# Covering the Met49–Pro54 and Gln63–Arg69 surface of a FeoA family protein

The target is a FeoA family protein from Synergistales, a relative of the small bacterial proteins linked to ferrous iron uptake. The binder covers a compact patch of it, made of two strands, the loops at their ends and parts of two helices. Much of the patch is greasy, with arginines around it. Both the structures and the outcomes described here come from computation; no assay has tested any of these designs.

Target sequence: MKKVHVYNLKDLQNGVTAQIVQMPSGECRCRLEALGLREGKIIEKVSGMPFHGPITIIVDGRQIAIGWRISSRVIVKPLREFGHGA

Starting binder sequence: SKKKVIKLYKKVGKELKKAPLLSEENKERLYKMLKASVKVLKEKGDKKLAKIFKKAAKIFKKMLENKVEFEDKDDLIEMWENNYKTVLEVLKN

Modelled complex:
């Protein structure tokens, strides 16, 4: 049984630090890359908003809002994994 | 009042759709819209929904204070649409 779980960014719990494992394709990828997001980048989820409002994350010490729809296409892996050390 | 809140929602929607970038003025309008929604929902007796909008207003205010960079203005248009539908349903009853 696999010990590692991946999540859509929209489903990540607030306060959790995670690594981006898959970026969306298309023009939204370009906008996200311009903000500093790419596979391998470490992010922290700060908050979501009700009513499909933007998701706020921290990347490279900056706070960025990502649309709810796009956040369902950013796949992340929490850094705290079962069976792993620091 | 009901009429004032609906007018505010319509203005915010028009301005968000018109602007190529998310201006500080439009961010302020959106914040005021959320706050006005809380007041109207309390007056209609929907305390649960008023609490949700109050939380949304608090979160949005923090985003403004922290100078959060938005990926696209369309991120807020979707939230605006859902908020407007929700408030309209309550105001119709």
């Amino acid at each position: 049984m696999k010990k590692v779980h991946v999540y859509n960014l929209k489903d990540l719990q607030n306060g959790v630090t995670a690594q981006i494992v898959q970026m969306p394709s298309g023009e939204c990828r370009c906008r996200l890359e311009a903000l500093g997001l790419r596979e391998g980048k470490i992010i922290e989820k700060v908050s979501g908003m009700p009513f499909h409002g933007p998701i706020t994350i921290i990347v490279d010490g900056r706070q960025i809002a990502i649309g709810w729809r796009i956040s369902s296409r950013v796949i992340v892996k929490p850094l705290r994994e079962f069976g792993h050390g620091a | 009042s009901k009429k004032k809140v609906i007018k505010l929602y319509k203005k915010v929607g028009k301005e968000l759709k018109k602007a190529p970038l998310l201006s500080e003025e439009n961010k302020e309008r959106l914040y005021k819209m959320l706050k006005a929604s809380v007041k109207v929902l309390k007056e209609k007796g929907d305390k649960k929904l008023a609490k949700i909008f109050k939380k949304a207003a608090k979160i949005f205010k923090k985003m403004l204070e922290n100078k959060v960079e938005f990926e696209d203005k369309d991120d807020l248009i979707e939230m605006w649409e859902n908020n407007y539908k929700t408030v309209l349903e309550v105001l119709k009853n």

On the target, Met49 to Pro54 form a strand end and loop, with Phe51 exposed. Gln63 to Ile66 form a second strand, which leads through Gly67 into a helix starting at Trp68. Arg31, Leu32 and Leu35 lie on another helix.

The starting binder, a bundle of helices, met this surface in three places. Its helix 3 lay over Met49, Pro50 and Phe51. Its loop from Val68 to Asp72 ran beside the second strand, with backbone hydrogen bonds to the target's Gln63 and Ala65. Its helix 4 reached Gly67, Pro54 and Phe51.

Each round tried one or two swaps on the current lead, which was replaced only when a variant was predicted to do better.

## The strand-pairing loop and its neighbors

Round 1 combined N66T and F70L. In the binder, Asn66 packed against the target's Gln63, and Phe70 lay on the target's Ala65. Together the swaps were predicted to destabilize the complex strongly, so the starting design remained the current lead. Thr66 made only slight contact with Gln63, while Leu70 touched Pro54 and Ala65. The shorter Thr66 and the loss of an aromatic ring may both have cost something, but the pair cannot be separated.

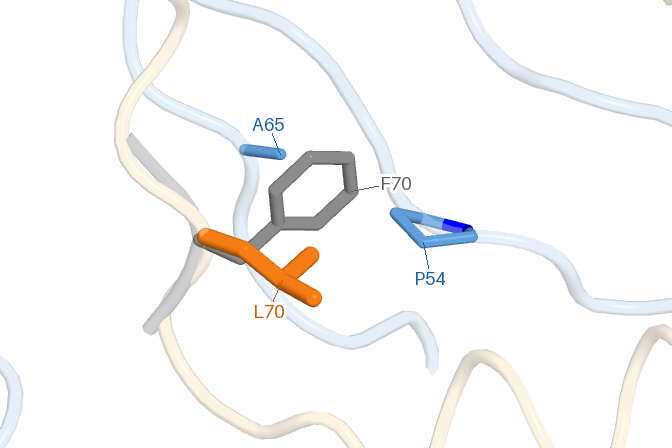
Close-up of F70L, with the old side chain in gray, the new one in orange and the target's Pro54 and Ala65 in blue. Only one of the repeated predictions is pictured each time, with dashes for its possible hydrogen bonds; only those that persist from model to model count as bonds in the text.

Round 2 made a single swap, E69I. The binder's Glu69 formed a salt bridge with the target's Arg62, packed on Leu35, and paired through its backbone with Gln63 and Ala65. Predicted affinity increased, and E69I was carried into the current lead. Ile69 kept the backbone pairing but lost the salt bridge and the Leu35 contact. The listed contacts therefore don't explain the gain.

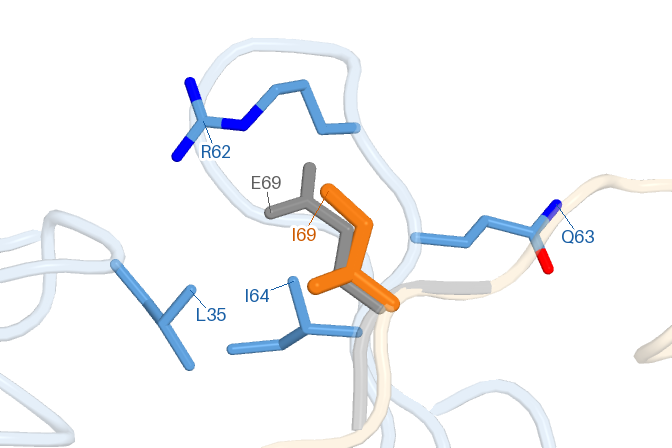
Close-up of E69I, with the target's Leu35, Arg62, Gln63 and Ile64.

Round 3 paired F60L with E71L. Phe60, on the binder's helix 3, packed on the target's Met49. Glu71, in the loop, made a salt bridge with Arg31, packed on Leu32 and Leu35, and paired through its backbone with Ala65. The modelled interface deteriorated badly, and the lead did not change. Leu60 only grazed Met49. Leu71 kept its backbone bond and touched Arg31, Leu32, Leu35 and Ile70, but it could not replace the lost charge pairing, a likely part of the cost.

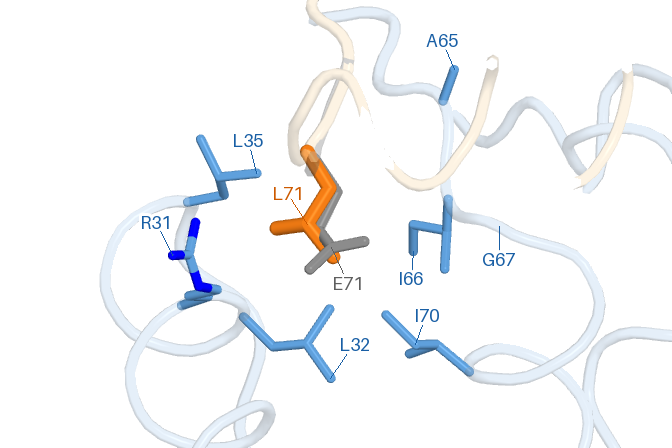
Close-up of E71L, with the target's Arg31, Leu32, Leu35, Ala65, Ile66, Gly67 and Ile70.

## Around Phe51 and the Arg31 corner

Round 4 joined F53M on helix 3 to T86V on helix 4. Both old binder residues packed on the target's Phe51. The pair was predicted to stabilize the complex, and both swaps entered the current lead. Met53 and Val86 still packed on Phe51, now joined by the binder's Asn83, and the side chain of Glu71 gained a hydrogen bond to the backbone of Gly67. Trading threonine's hydroxyl for a nonpolar side chain plausibly suited Phe51, though the share of each swap is unknown.

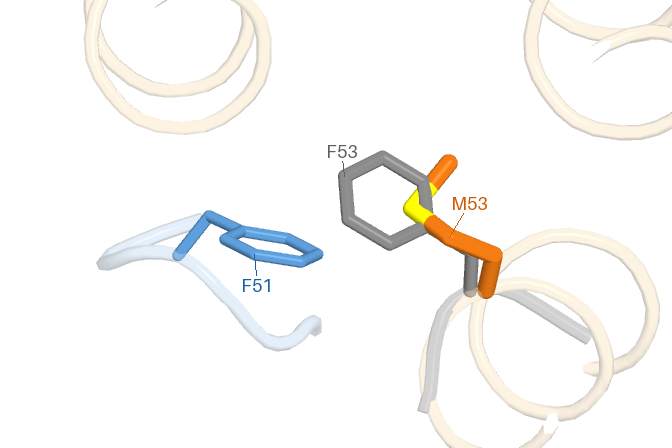
Close-up of F53M, with the target's Phe51.

Round 5 returned to positions 60 and 71 with F60W and E71L. The binder's Phe60 still packed on Met49, and Glu71 now had its bond to Gly67 as well as its salt bridge to Arg31. The combination was computed to be unfavorable, and the lead was kept. Trp60 held on to Met49, while Leu71 packed on Arg31 and Leu35 with its backbone bond intact. The loss of Glu71's charge opposite Arg31 is again a reasonable suspect, but the larger Trp60 may also have contributed.

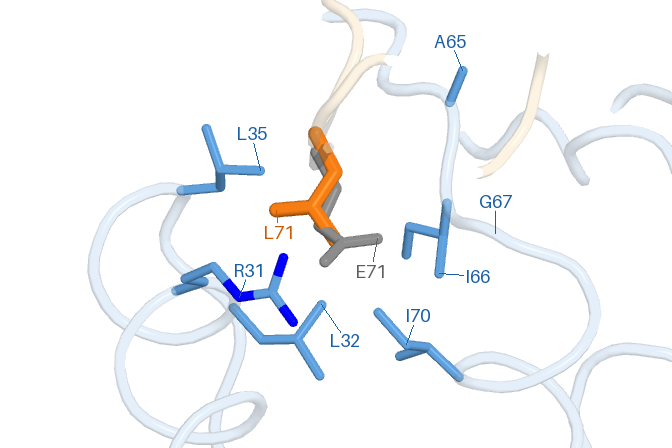
Close-up of E71L on the newer lead, with the target's Arg31, Leu32, Leu35, Ala65, Ile66, Gly67 and Ile70.

Round 6 tried F70Q with N82S. By now the binder's Phe70 packed on Pro54 and Ala65, and the Asn82 side chain hydrogen-bonded to the backbone of Phe51. Predicted affinity decreased sharply, and the lead stayed put. Gln70 turned to Arg31, Leu32 and Leu35, with backbone bonds to Ala65 and Gly67. Ser82 touched Phe51 and His52 but lost the hydrogen bond. A polar side chain in place of an aromatic one probably fitted the greasy spot poorly, though N82S may share the blame.

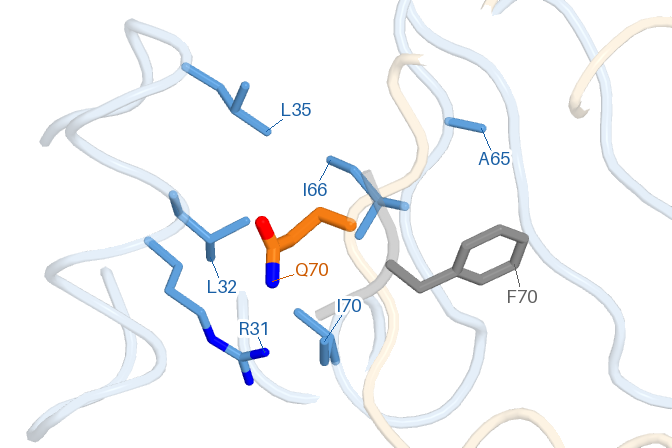
Close-up of F70Q, with the old binder laid onto the new pose and the target's Arg31, Leu32, Leu35, Ala65, Ile66 and Ile70.

## Helix 4 facing Arg69, and the helices over Met49

Round 7 tested E78R alone. The binder's Glu78 formed a salt bridge with the target's Arg69. The modelled interaction got weaker, and Glu78 was retained. Arg78 sat close to Arg69, two positive charges facing each other, and that repulsion is the likely reason.

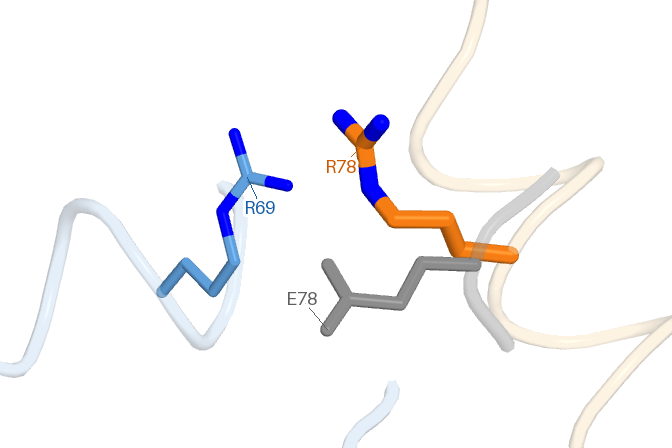
Close-up of E78R, with the target's Arg69.

Round 8 combined E78M with N82H, replacing the Glu78 salt bridge to Arg69 and the Asn82 hydrogen bond to the backbone of Phe51. The outcome was a large predicted loss, with no change of lead. Met78 packed on Arg69 without any charge to offer it. His82 packed on Phe51 and His52 and hydrogen-bonded to His52. Losing the salt bridge may have mattered, but the two swaps cannot be told apart.

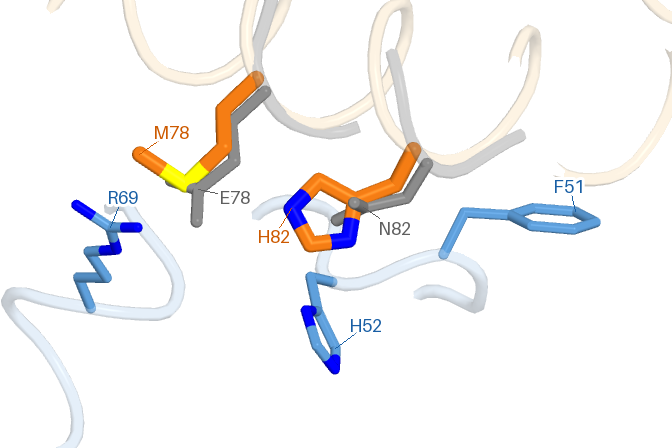
Close-up of N82H and E78M, with the target's Phe51, His52 and Arg69.

Round 9 made one swap on helix 2, L34K. The binder's Leu34 had only a marginal contact with the target's Met49. The complex was predicted to be strongly destabilized, and Leu34 stayed. The model could not place this variant reliably, so there are no new contacts to interpret. A charged lysine near greasy Met49 is a plausible problem, but no more than that.

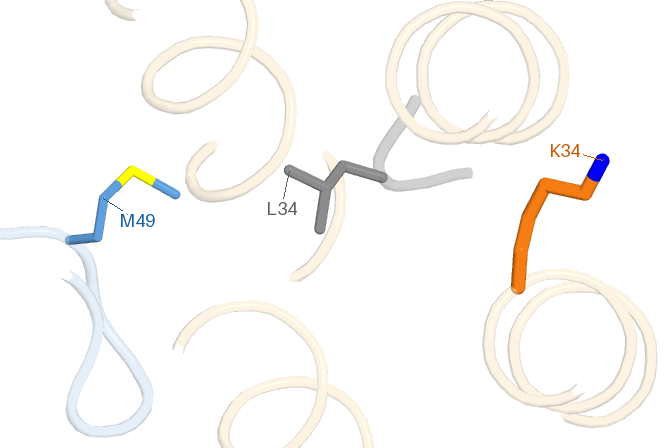
Close-up of L34K, with the variant laid onto the earlier design's pose and the target's Met49.

Round 10 tested M79Q alone. On helix 4, the binder's Met79 packed on Met49, Gly53 and Pro54. The swap was computed to be highly unfavorable, and Met79 remained. Gln79 kept all three contacts and even added side-chain hydrogen bonds to the backbones of Pro50 and Gly53. Elsewhere, though, the binder's Leu49 and Met53 lost their packing on Phe51, and Ile52 lost Pro50. A polar amide was probably a poor match for this greasy pocket.

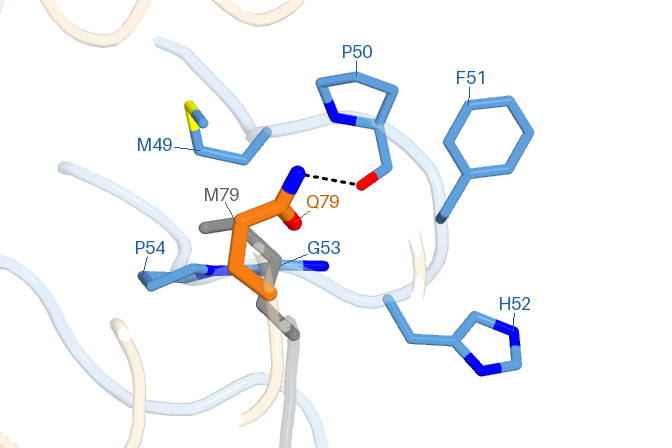
Close-up of M79Q, with the target's Met49, Pro50, Phe51, His52, Gly53 and Pro54.

## The middle of helix 3 and the pairing loop

Round 11 put F60W together with N66Q. The binder's Phe60 packed on Met49, and Asn66 packed on Gln63. Predicted affinity decreased, leaving the lead as it was. Both new side chains kept their partners, and Gln66 added a hydrogen bond to Gln63. Yet the binder's Asp72 lost its salt bridge with Arg31, and Asp75 its bond to the backbone of Gly67. Those losses may explain the result, though not which swap caused them.

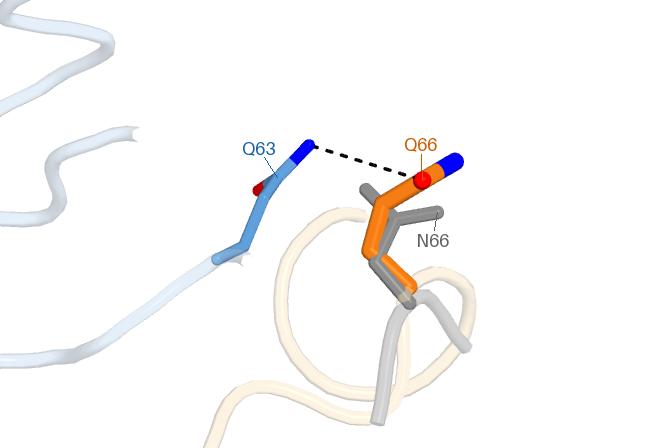
Close-up of N66Q, with the target's Gln63.

Round 12 combined L49R and F60S. The binder's Leu49 packed on Phe51, and Phe60 on Met49. The modelled interface deteriorated severely, so neither swap was kept. Arg49 found no lasting contact, and Ser60 scarcely reached Met49. Two greasy contacts had given way to a charge and a small polar group, a likely cause of the loss.

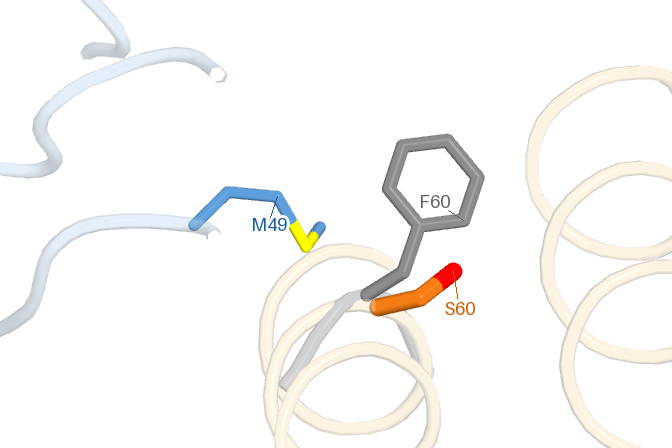
Close-up of F60S, with the target's Met49.

Round 13 brought I69Q and F70L into the loop. The binder's Ile69 paired through its backbone with Gln63 and Ala65, and Phe70 packed on Pro54 and Ala65. The pair was predicted to destabilize the complex by a wide margin, and the lead held. Gln69 preserved the backbone pairing and touched Leu35, but Leu70 kept only Pro54. The smaller, non-aromatic side chain may have filled the site less well; the part played by I69Q is unclear.

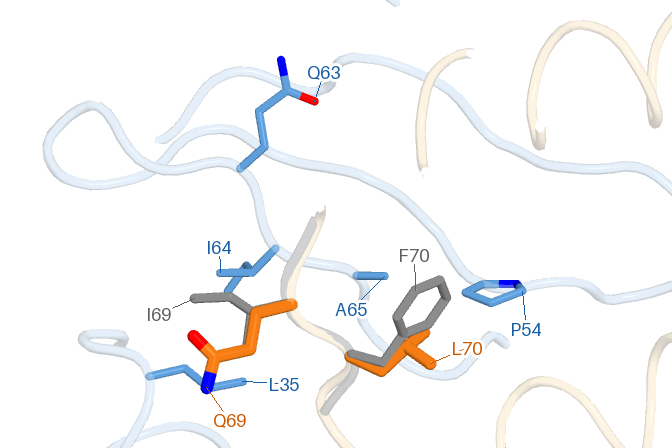
Close-up of I69Q and F70L, with the target's Leu35, Pro54, Gln63, Ile64 and Ala65.

## Both ends of helix 4 and the face of helix 3

Round 14 joined E78N to V86M. The binder's Glu78 bridged to Arg69, and Val86 packed on Phe51. The combination was computed to be unfavorable, and the lead survived. Met86 still packed on Phe51, but Asn78 made no steady contact. The missing charge at position 78 is the more visible loss, though V86M cannot be cleared.

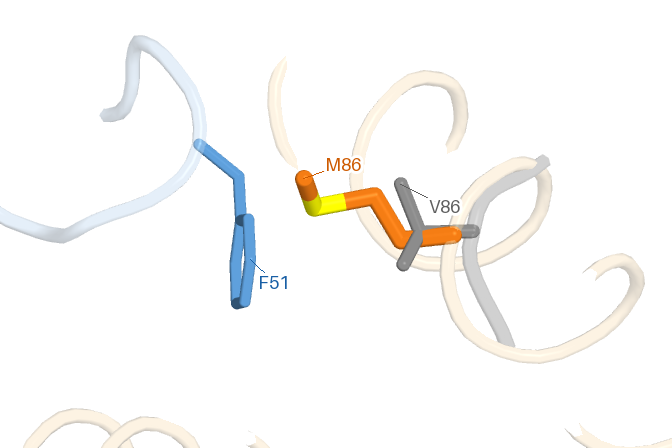
Close-up of V86M, with the target's Phe51.

Round 15 paired A56Y with I59N on helix 3. The binder's Ala56 packed on Pro50, and Ile59 on Met49. The modelled interaction got weaker, and both old residues were kept. Tyr56 spread over Met49, Pro50 and Phe51, whereas Asn59 only skimmed Gly48 and Met49. Putting a polar side chain against Met49 may have outweighed the added aromatic contact.

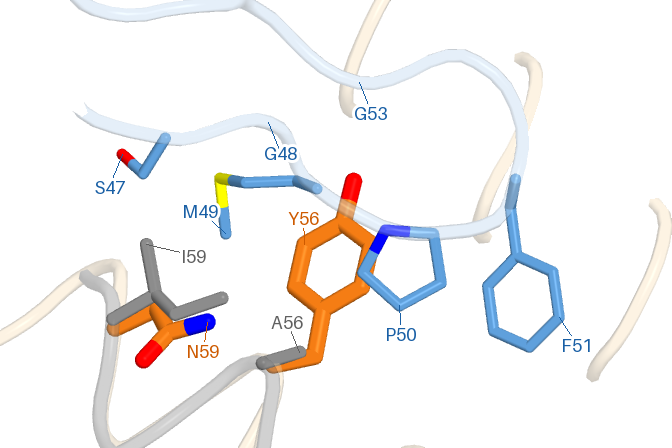
Close-up of A56Y and I59N, with the target's Ser47, Gly48, Met49, Pro50, Phe51 and Gly53.

Round 16 tried D75E with E78M. The binder's Asp75 packed on Gly67 and its side chain hydrogen-bonded to that residue's backbone; Glu78 held Arg69. Predicted affinity fell steeply, and the lead stood. Glu75 still packed on Gly67 but lost the hydrogen bond, and Met78 hardly met Arg69. Two polar interactions were gone, which may account for the drop.

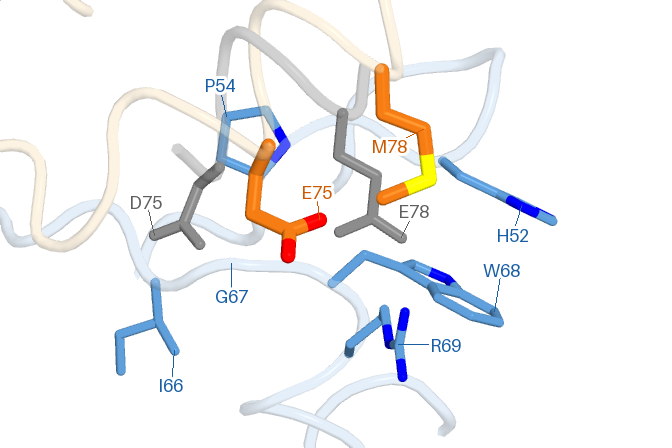
Close-up of D75E and E78M, with the target's His52, Pro54, Ile66, Gly67, Trp68 and Arg69.

## Met79 and the turn at Gly67

Round 17 made the single swap M79L, where the binder's Met79 packed on Met49, Gly53 and Pro54. Predicted affinity was essentially unchanged, so the lead was not replaced. Leu79 kept Met49 and Pro54 but gave up Gly53. One greasy side chain of similar size had replaced another, which fits the flat result.

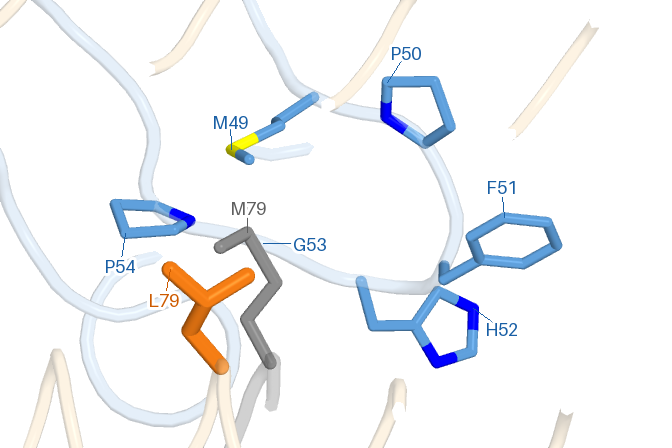
Close-up of M79L, with the target's Met49, Pro50, Phe51, His52, Gly53 and Pro54.

Round 18 combined I69E with M79Y, altering the backbone-paired Ile69 and the greasy Met79 together. The modelled interface neither improved nor deteriorated appreciably, and the lead remained. Glu69 regained its salt bridge with Arg62 and kept its backbone bonds. Tyr79 packed on Met49, Phe51, Gly53 and Pro54, with a side-chain hydrogen bond to the backbone of Pro50. The extra contacts brought no net gain, and offsetting effects of the two swaps could be hidden.

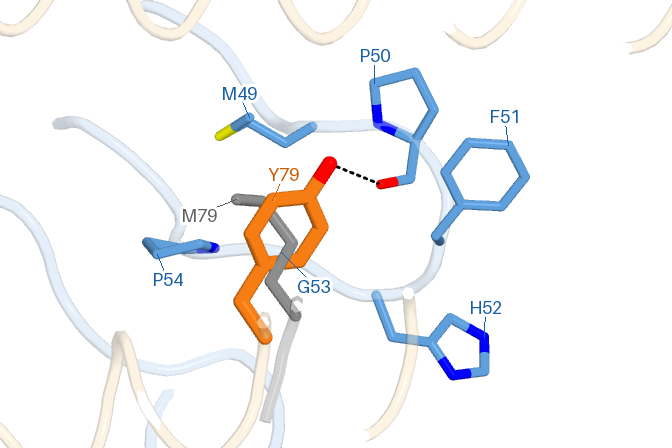
Close-up of M79Y, with the target's Met49, Pro50, Phe51, His52, Gly53 and Pro54.

Round 19 paired I52E with D75V. The binder's Ile52 packed on Pro50 and Phe51, while Asp75 packed on Gly67 and hydrogen-bonded to its backbone. The pair was predicted to stabilize the complex, and both swaps were taken into the lead. Glu52 kept only Phe51. Val75 lost the hydrogen bond but packed on Pro54, Ile66 and Gly67, and the binder's Leu34 and Ala56 now packed on Met49. A nonpolar side chain beside Pro54 and Ile66 is a sensible source of the gain, but I52E was never tested apart from it.

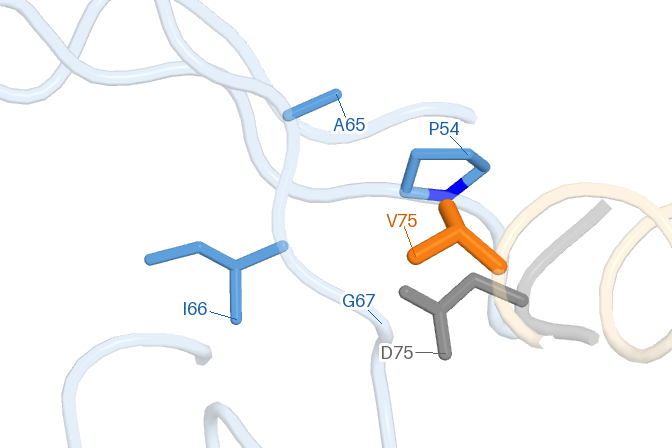
Close-up of D75V, with the target's Pro54, Ala65, Ile66 and Gly67.

## The best design and what this surface wants

The design from round 19 was the best overall, with a large predicted improvement over the start. It carried I52E, F53M, E69I, D75V and T86V.

Final binder sequence: SKKKVIKLYKKVGKELKKAPLLSEENKERLYKMLKASVKVLKEKGDKKLAKEMKKAAKIFKKMLENKVIFEDKDVLIEMWENNYKVVLEVLKN

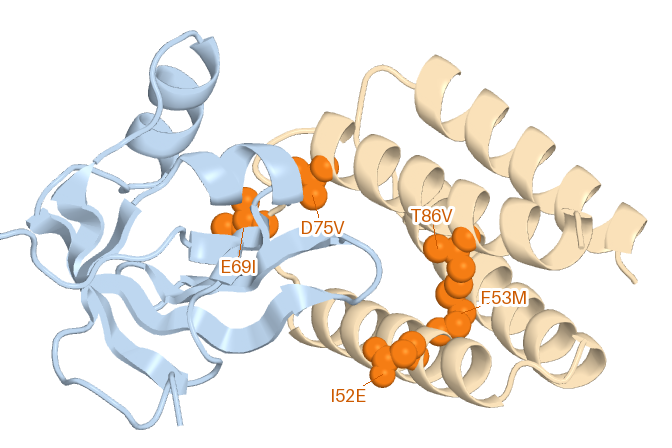
The whole final complex, with the target in pale blue, the binder in pale orange and the side chains that differ from the start as orange spheres.

The predictions favor greasy side chains over the target's Met49, Phe51 and Pro54. Binder position 79 gives the clearest lesson: leucine matched methionine, while glutamine did much worse despite new hydrogen bonds. Tyrosine looked tolerable there, but was tested only alongside I69E. Leu34 is best left alone, since lysine was strongly unfavorable. Phe60 is also worth keeping, as leucine, serine and tryptophan all appeared in losing pairs, though never alone. Methionine at 53 and valine at 86 came with a gain, as a pair.

In the loop, Phe70 seems to suit the groove by Pro54 and Ala65. Leucine and glutamine there accompanied large losses, always with a second swap. Position 69 keeps its backbone pairing whatever its side chain. Isoleucine beat glutamate when tested alone, yet a later return to glutamate with M79Y made no difference, so that preference is modest.

Charge matters near the arginines. Glu71 and Asp72 face Arg31, and both losing pairs with E71L removed a salt bridge there. At position 78, arginine alone was unfavorable opposite Arg69, and methionine and asparagine did no better in pairs. Glutamate is the safest choice, although in the final model it hydrogen-bonds to the backbones of Trp68 and Arg69 rather than forming the salt bridge.

Near Gly67, valine at position 75 is promising and glutamate is doubtful, both judged from pairs. In general, the predictions advise against placing polar or positively charged groups on the greasy patch, and against counting contacts or hydrogen bonds as proof of a better interface.